# Redesigning a minibinder against an RNA polymerase binding protein

Target, an RNA polymerase binding protein (possibly a single domain of it): MAIFRVPISSMRSYETGQYAILKDGNFQLHLHRANPGDVITYPRNASDIKECERLFPEFKFVPLWYKDNAYNTRKYFWSENEFVVDSLIAYYDCDFLITDITGYDGAFDVEFNFNITADPNKPRFYIDEFLKTDMLSVNRSLQTTVLNERQKEVLVNAGADGNKIIVTQKVIRPSIMQRLVGDLAPIYLDGIFHPFRISDPCYRFEQVVECAIKLGQPLYITDPNNSFDRNKYPEEALIRIFKPTKTEYYQILKGRPKIQYFENPEEVFHPGLGEFIYFNALISSPYNIPKYEDVVIEE

Starting minibinder, 85 residues: MTREERKAVIRAAWEQAKKMIKNGATKDEIRAFWEGVQEDLAAASGARTPEEMKAFYEIFREDAKEVLREMDAEYEERRERGEFD

A model of the two together, with the target as the first chain:
Amino acid sequence: MAIFRVPISSMRSYETGQYAILKDGNFQLHLHRANPGDVITYPRNASDIKECERLFPEFKFVPLWYKDNAYNTRKYFWSENEFVVDSLIAYYDCDFLITDITGYDGAFDVEFNFNITADPNKPRFYIDEFLKTDMLSVNRSLQTTVLNERQKEVLVNAGADGNKIIVTQKVIRPSIMQRLVGDLAPIYLDGIFHPFRISDPCYRFEQVVECAIKLGQPLYITDPNNSFDRNKYPEEALIRIFKPTKTEYYQILKGRPKIQYFENPEEVFHPGLGEFIYFNALISSPYNIPKYEDVVIEE
Amino acid sequence: MTREERKAVIRAAWEQAKKMIKNGATKDEIRAFWEGVQEDLAAASGARTPEEMKAFYEIFREDAKEVLREMDAEYEERRERGEFD
């Protein structure tokens, strides 16, 4: 029986305002976990839907009305789309919905993917507000999927039935990843790769910079929110801003880059971590990093 | 309009929405169709003020869920009996 999947889209192009669904970690998670015949919804203005359909002919892709950011989608998606979604679920003869958009209360059984409210880097009022709304979906749902035991603890402490919570870090299907990447040649960096926001304390950018200086190696930063201030760092810090395309990003990962990883996967499971593990990047971390078999979906 | 009469209209609406999808209706057309069903039934119920309309839309939403769940259960019983073999 095919599953109807409604991923939350939080993608905005900061430069163009277009939605690139193949770059969206939440959309990719649904691709990795989907079975042939599944129906997957996407923002109707997605710029890369034709490429997506070409890469994944086994899935059905359906455009819906998403908002321009994840916060507004969380607030309004179901009030605006629930009857359309229920009509589509019935039309495709699906009997089950999987979504990470809180607030579904339609006709069908649902699995809720909880992944937002445990992030210690978000302002506390967002975490408290998100948890309240997410608990409505957790309690409504037949089951809830989380990425680690800490997320399960958060939900149980908020009143969830722990027997309905599934903990899994299985986020990469090799056949899906191979289609996303193809036969691209690796790009080898001669230093440390830092593909994170440098303004977020959890990534400990200052410690990464000190490491790069001690090794005499370049530090390649993506700086996705443009927070870098060169005046804060000495000339010995060989910091290079590198804005890879998605293709170049995968080529870098194929090159097994050095990555200093300072988030605890038992508290927050960063969307990129599964990719780093799949490509066997040279990860240095004070925390236990999941193994390949913990993140890769068997085929 | 009785609750049973309203549910019969909603059942017909679910069948029509499936037919519209089969015949290539756009998502905007399906949304407009449901908005029309809501408005027609609100008028039939006598709802006029914004507060009355809001209260009616909650009743409509709950009835629509119930009807669709009933239709799915009926379909599954017929399939289990082999009516589609």
């Amino acid at each position: 029986m095919a599953i109807f999947r409604v991923p939350i889209s939080s993608m905005r192009s900061y430069e163009t305002g277009q939605y690139a669904i193949l770059k969206d970690g939440n959309f990719q998670l649904h691709l990795h976990r989907a079975n042939p015949g599944d129906v997957i919804t996407y923002p109707r203005n997605a710029s890369d839907i034709k490429e997506c359909e070409r890469l994944f002919p086994e899935f059905k892709f359906v455009p819906l009305w998403y908002k321009d950011n994840a916060y507004n989608t969380r607030k309004y998606f179901w009030s605006e789309n629930e009857f359309v979604v229920d009509s589509l679920i019935a039309y495709y003869d699906c009997d089950f919905l999987i979504t990470d958009i809180t607030g579904y209360d339609g006709a069908f059984d649902v699995e809720f993917n909880f992944n937002i409210t445990a992030d210690p880097n978000k302002p506390r009022f967002y975490i408290d507000e998100f948890l309240k709304t997410d608990m409505l979906s957790v309690n409504r749902s037949l089951q809830t999927t989380v990425l680690n035991e800490r997320q399960k603890e958060v939900l149980v402490n908020a009143g969830a039935d722990g027997n309905k919570i599934i903990v899994t870090q299985k986020v990469i299907r090799p056949s899906i990843m191979q289609r996303l990447v193809g036969d691209l040649a690796p790009i080898y960096l001669d230093g440390i790769f830092h593909p994170f926001r440098i303004s977020d304390p959890c990534y400990r950018f200052e410690q990464v910079v000190e490491c790069a200086i001690k090794l005499g190696q370049p530090l390649y930063i993506t700086d996705p929110n443009n927070s870098f201030d060169r005046n804060k760092y000495p000339e010995e810090a060989l910091i290079r801003i590198f804005k890879p395309t998605k293709t170049e990003y995968y080529q870098i990962l194929k090159g097994r880059p050095k990555i200093q990883y300072f988030e605890n996967p038992e508290e927050v499971f960063h969307p990129g971590l599964g990719e780093f593990i799949y490509f066997n990047a040279l990860i240095s971390s004070p925390y236990n990093i999941p193994k390949y078999e913990d993140v890769v979906i068997e085929e | 309009m009785t609750r049973e009469e309203r549910k019969a209209v909603i059942r017909a609406a679910w069948e029509q929405a499936k037919k519209m999808i089969k015949n290539g209706a756009t998502k905007d057309e399906i949304r407009a169709f449901w908005e029309g069903v809501q408005e027609d039934l609100a008028a039939a119920s006598g709802a006029r003020t914004p507060e009355e309309m809001k209260a009616f839309y909650e009743i409509f939403r709950e009835d629509a869920k119930e009807v669709l769940r009933e239709m799915d259960a009926e379909y599954e019983e017929r399939r289990e009996r082999g009516e589609f073999d």

The site centered on a target helix bearing Phe83, Val84, Ser87, Leu88 and Tyr91. Trp65 lay on one flank, and a loop running from Asp105 to Phe108 on the other. The binder met this surface with three helices.

All structures and binding effects described here came from computation rather than experiment. Each mutant was compared with its parent, the best design up to that point. Replacements always refer to the binder.

## The binder's helices and periphery

Trp14Glu + Lys18Arg + Asp28Glu + Lys65Arg was predicted to be strongly deleterious. In the parent, Trp14 and Lys18 of helix 1 lay against the central target helix, Trp14 covering Phe83, Asp86 and Ser87. Asp28 of helix 2 hydrogen-bonded to target Trp65, and Lys65 of helix 3 paired with target Asp105. The mutant could not be docked reliably. Trading a large aromatic ring for a carboxylate beside target Asp86 was a plausible cause, though no replacement was tested alone.

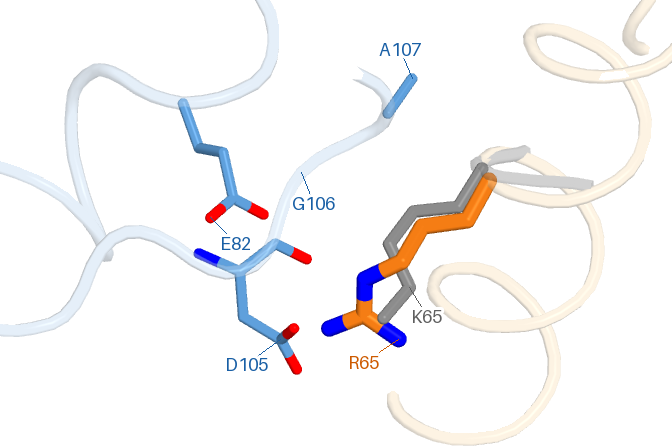
Lys65Arg laid onto the parent's pose near target Glu82, Asp105, Gly106 and Ala107, with the old side chain gray, the new one orange and target residues blue. The close-ups each come from a single predicted structure, whose polar contacts are dashed; some don't hold up in repeat predictions, and the text doesn't count them.

For Met20Arg + Ser45Asn + Glu76Arg + Phe84Pro, predicted binding was much stronger. These positions, in helices 1, 2 and 3 and the terminal loop respectively, had made no persistent contact with the target. Afterward, only Arg76 reached it, grazing Cys94 and Asp95. A positive charge may have suited that acidic loop better than glutamate, but so faint a contact did not explain the size of the gain, and credit belonged to the set. This mutant became the parent.

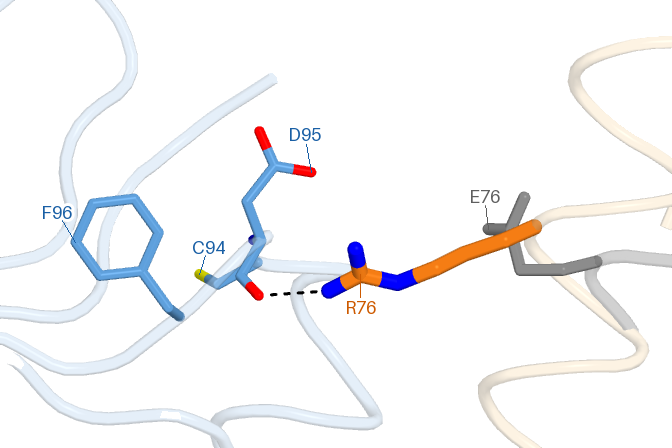
Glu76Arg beside target Cys94, Asp95 and Phe96.

## Helix 3 over target Phe83 and Asp105

Ala64Pro was predicted to bind far worse. Proline still touched target Phe83, as alanine had, but binder Phe60 lost its contact with that ring and binder Arg61 lost its salt bridge to Asp105. A new contact between binder Arg31 and target Glu80 did not compensate. Proline cannot donate a backbone hydrogen bond, so in the middle of helix 3 it probably distorted the turn carrying Phe60 and Arg61.

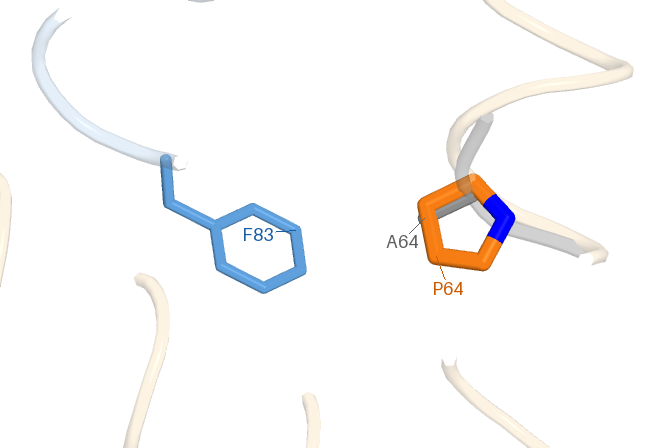
Ala64Pro next to target Phe83.

Arg61Tyr also weakened predicted binding greatly. From helix 3, the arginine had formed salt bridges with target Glu82 and Asp105, hydrogen-bonded to the Asp105 backbone and rested against Phe83. Tyrosine kept only the Phe83 contact, while binder Asp85 came close to the like-charged target Asp93. An uncharged ring was apparently a poor substitute for a cation between acidic side chains.

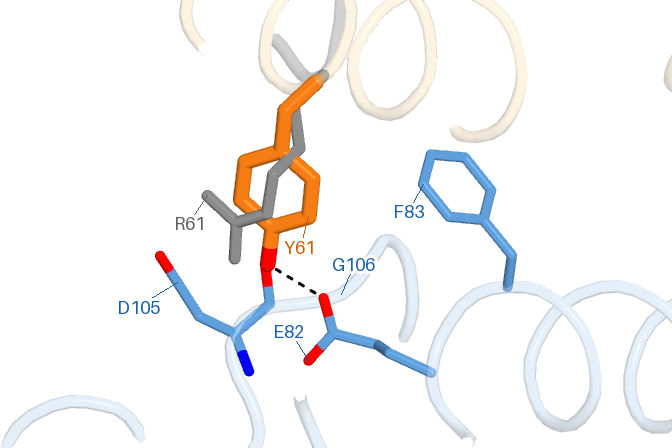
Arg61Tyr among target Glu82, Phe83, Asp105 and Gly106.

## The Trp65 flank and the opposite rim

Arg31Trp was predicted to be neutral. Arginine at this helix 2 position had leaned on target Trp65, and tryptophan did the same while also reaching Glu80 and Val84. The broader contact brought no evident benefit, and the parent was retained.

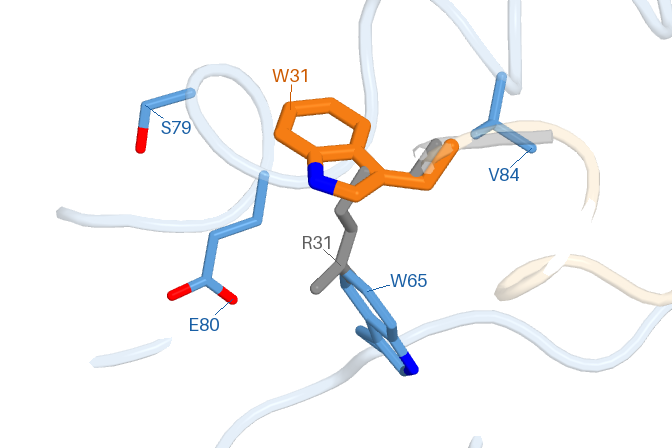
Arg31Trp with target Trp65, Ser79, Glu80 and Val84.

Predicted binding fell sharply with Lys22Ile + Asp72Pro + Arg76Ala + Arg79Phe. Lys22 of helix 1 had rested on target Tyr91. Along helix 3, Asp72 had contacted target Phe108, Arg76 had brushed Cys94 and Asp95, and Arg79 had touched Met1. No dependable model of the complex emerged. Another proline within helix 3 was a likely liability, as was the removal of positive charge near an acidic loop, but these effects could not be separated.

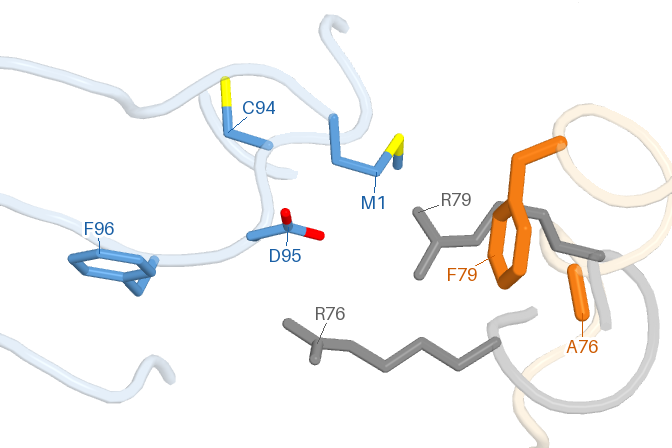
Arg76Ala and Arg79Phe laid onto the parent's pose near target Met1, Cys94, Asp95 and Phe96.

Lys27Pro was predicted to be beneficial. Lysine had stretched across target Trp65, Val84 and Leu88, whereas proline sat against Leu64. Position 27 lay at the start of helix 2, where proline needs no backbone hydrogen bond donor and often stabilizes the first turn. That rigidity, together with a compact nonpolar contact, may have accounted for the gain. Pro27 was carried forward in the new parent.

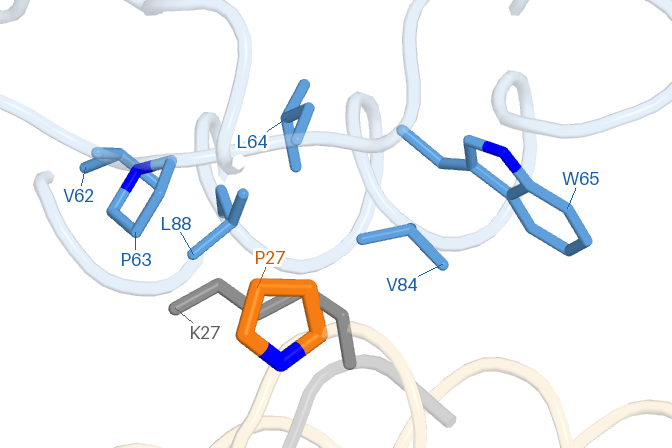
Lys27Pro near target Val62, Pro63, Leu64, Trp65, Val84 and Leu88.

## Around the central target helix

The mutant Trp14His + Lys22Trp + Leu68Lys + Arg79Asn was predicted to bind much worse. In helix 1, His14 failed to maintain tryptophan's contacts with target Phe83, Asp86 and Ser87, while Trp22 lay on Tyr91 as lysine had. In helix 3, Lys68 kept leucine's contacts with target Ala107 and Phe108 but not Asp86, and Asn79 gave up a marginal approach to Asp93.

Unchanged binder residues shifted too. Arg31 gained contact with target Val84, but Lys18 left Ala90, Arg61 lost its salt bridge to Asp105, and Arg69 lost its hydrogen bond to the Gly106 backbone. The pattern suggested that reduced hydrophobic packing at positions 14 and 68 had loosened the wider interface, although neither was tested alone.

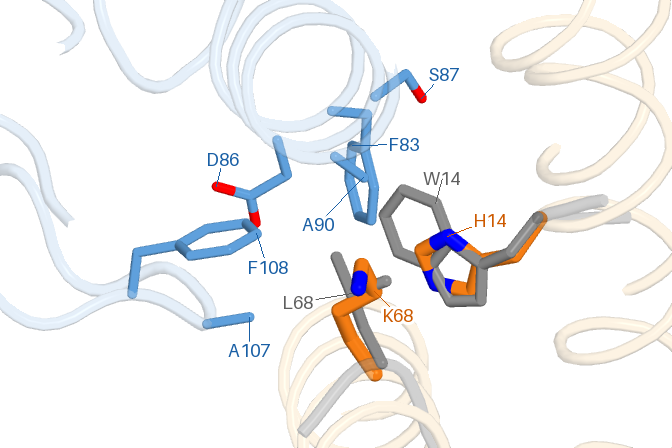
Leu68Lys and Trp14His with target Phe83, Asp86, Ser87, Ala90, Ala107 and Phe108.

Ile21Leu + Asp28Trp + Trp34Val + Phe60Met was predicted to be highly deleterious. Ile21 of helix 1 had nestled against target Ser87, Leu88 and Tyr91. In this parent, Asp28 of helix 2 formed a salt bridge with target Arg44. Trp34 of helix 2 and Phe60 of helix 3 both pressed on target Phe83, and Trp34 also hydrogen-bonded to Ser87. The mutant's binding mode was uncertain. Removing both aromatic partners of Phe83 may have hollowed out the center of the interface, but the other replacements could have contributed.

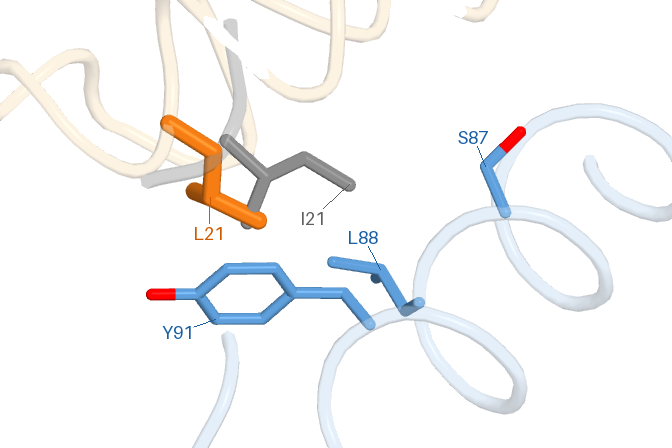
Ile21Leu beside target Ser87, Leu88 and Tyr91.

With Ile21Val + Arg31Ile + Arg69Glu + Arg79Gln, predicted binding was far weaker. Valine shortened the side chain facing target Leu88 and Tyr91. Isoleucine could not supply the hydrogen bonds that Arg31 now made to target Asn81 and the Glu80 backbone. In helix 3, Arg69 had bonded to the backbone of target Gly106 and Ala107, and Arg79 had only skimmed Asp93. No convincing placement was found for the mutant. Losing so much positive charge against a largely acidic site may have mattered, but the cause remained unresolved.

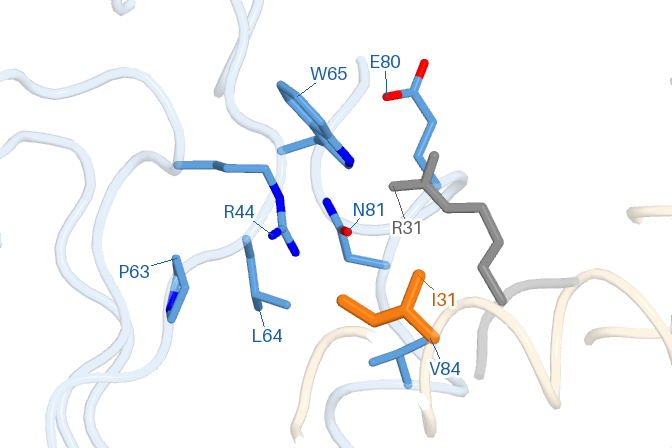
Arg31Ile with target Arg44, Pro63, Leu64, Trp65, Glu80, Asn81 and Val84.

## The Asp105 to Phe108 loop

Arg69Ser left predicted binding essentially unchanged. Serine kept a hydrogen bond to the backbone of target Ala107 but gave up arginine's packing there and its bond to Gly106. Binder Lys65 also lost its hydrogen bond to the Asp105 backbone. Arginine had sat close to target Arg140, however, so relief of that repulsion may have offset the losses. The parent kept Arg69.

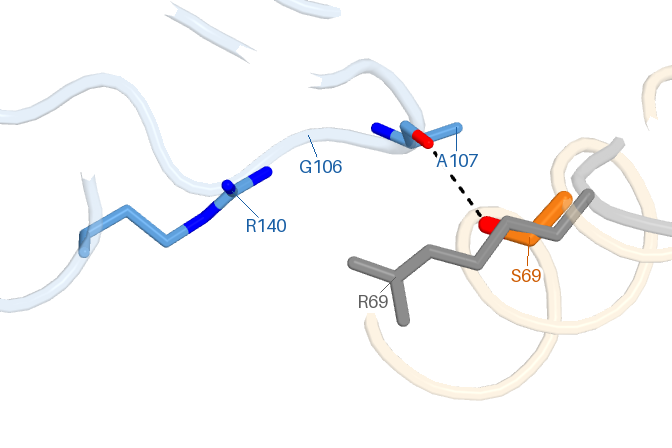
Arg69Ser near target Gly106, Ala107 and Arg140.

Arg31Glu + Arg61Leu + Ala64Ser + Leu68Asn was predicted to bind far more weakly. It placed a negative charge near target Glu80 and removed the cation that had paired with Glu82 and Asp105. It also put polar groups where Ala64 had met target Phe83 and Leu68 had met Ala107 and Phe108. The complex could not be modelled with confidence. The result agreed with Arg61Tyr, though any of these replacements could have added to the loss.

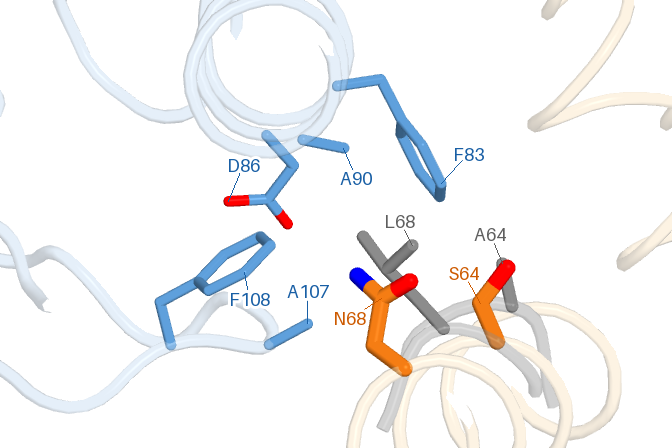
Leu68Asn and Ala64Ser with target Phe83, Asp86, Ala90, Ala107 and Phe108.

## Polar edges at target Arg44 and Asp93

Asp28Asn was predicted to have no appreciable effect. The salt bridge from helix 2 to target Arg44 gave way to a glancing contact. Ion pairs at an interface edge compete with water, which may explain why this one seemed dispensable. Asp28 stayed in the parent.

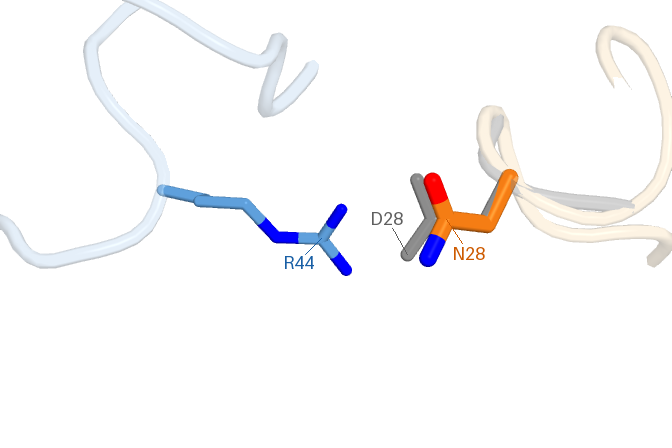
Asp28Asn facing target Arg44.

Tyr75Leu was predicted to bind about as well as the parent. From helix 3, tyrosine had lain against target Asp93 and hydrogen-bonded to it, while leucine scarcely reached it. This peripheral bond apparently contributed little, and the replacement was not adopted.

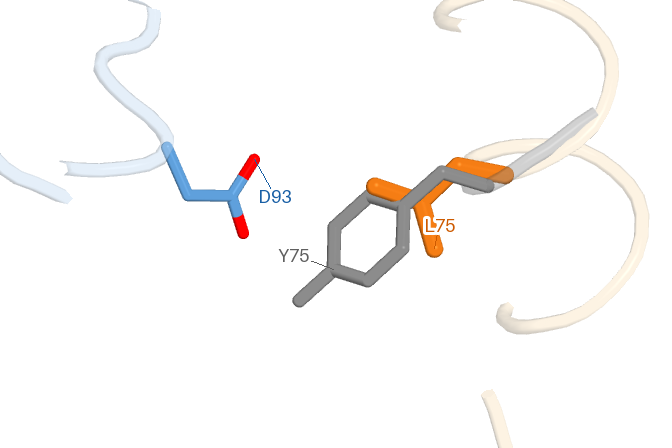
Tyr75Leu next to target Asp93.

## What the predictions favor at this site

The best design carried Met20Arg + Lys27Pro + Ser45Asn + Glu76Arg + Phe84Pro. It had a confidently modelled interface and was predicted to bind much better than the starting minibinder.

Final sequence: MTREERKAVIRAAWEQAKKRIKNGATPDEIRAFWEGVQEDLAAANGARTPEEMKAFYEIFREDAKEVLREMDAEYRERRERGEPD

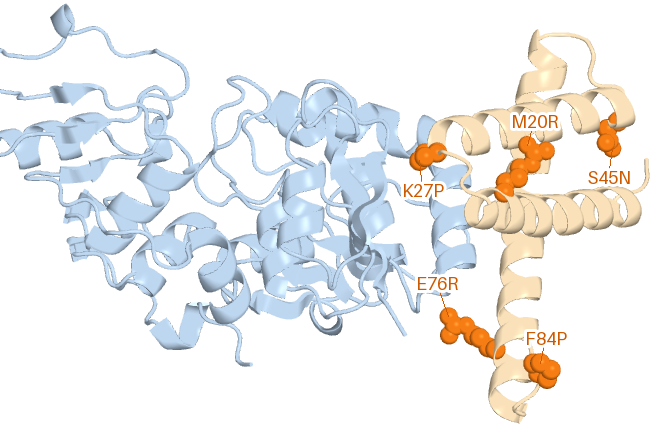
The whole final complex, with the target pale blue, the binder pale orange and side chains that differ from the start as orange spheres.

The predictions favor a hydrophobic center on the target helix. Binder Trp14, Trp34, Phe60 and the small Ala64 surrounded target Phe83, Ile21 met Leu88 and Tyr91, and Leu68 met Ala107 and Phe108. Support for keeping these large nonpolar side chains came from combined mutants, so their individual importance remained uncertain.

The clearest single preferences were for arginine at binder position 61, between target Glu82 and Asp105, and proline at position 27, beside target Leu64. Binder Lys65 added positive charge near Asp105, and Arg76 near Asp95, although neither was tested alone. The edges were more permissive, with Asn28, Trp31, Ser69 and Leu75 each predicted to be tolerated in the parent where it was tried.

The models argue against proline in the middle of helix 3 and against removing the charge at position 61. Less directly, they also disfavor smaller or more polar side chains in the hydrophobic center and new acidic groups facing the target's carboxylates.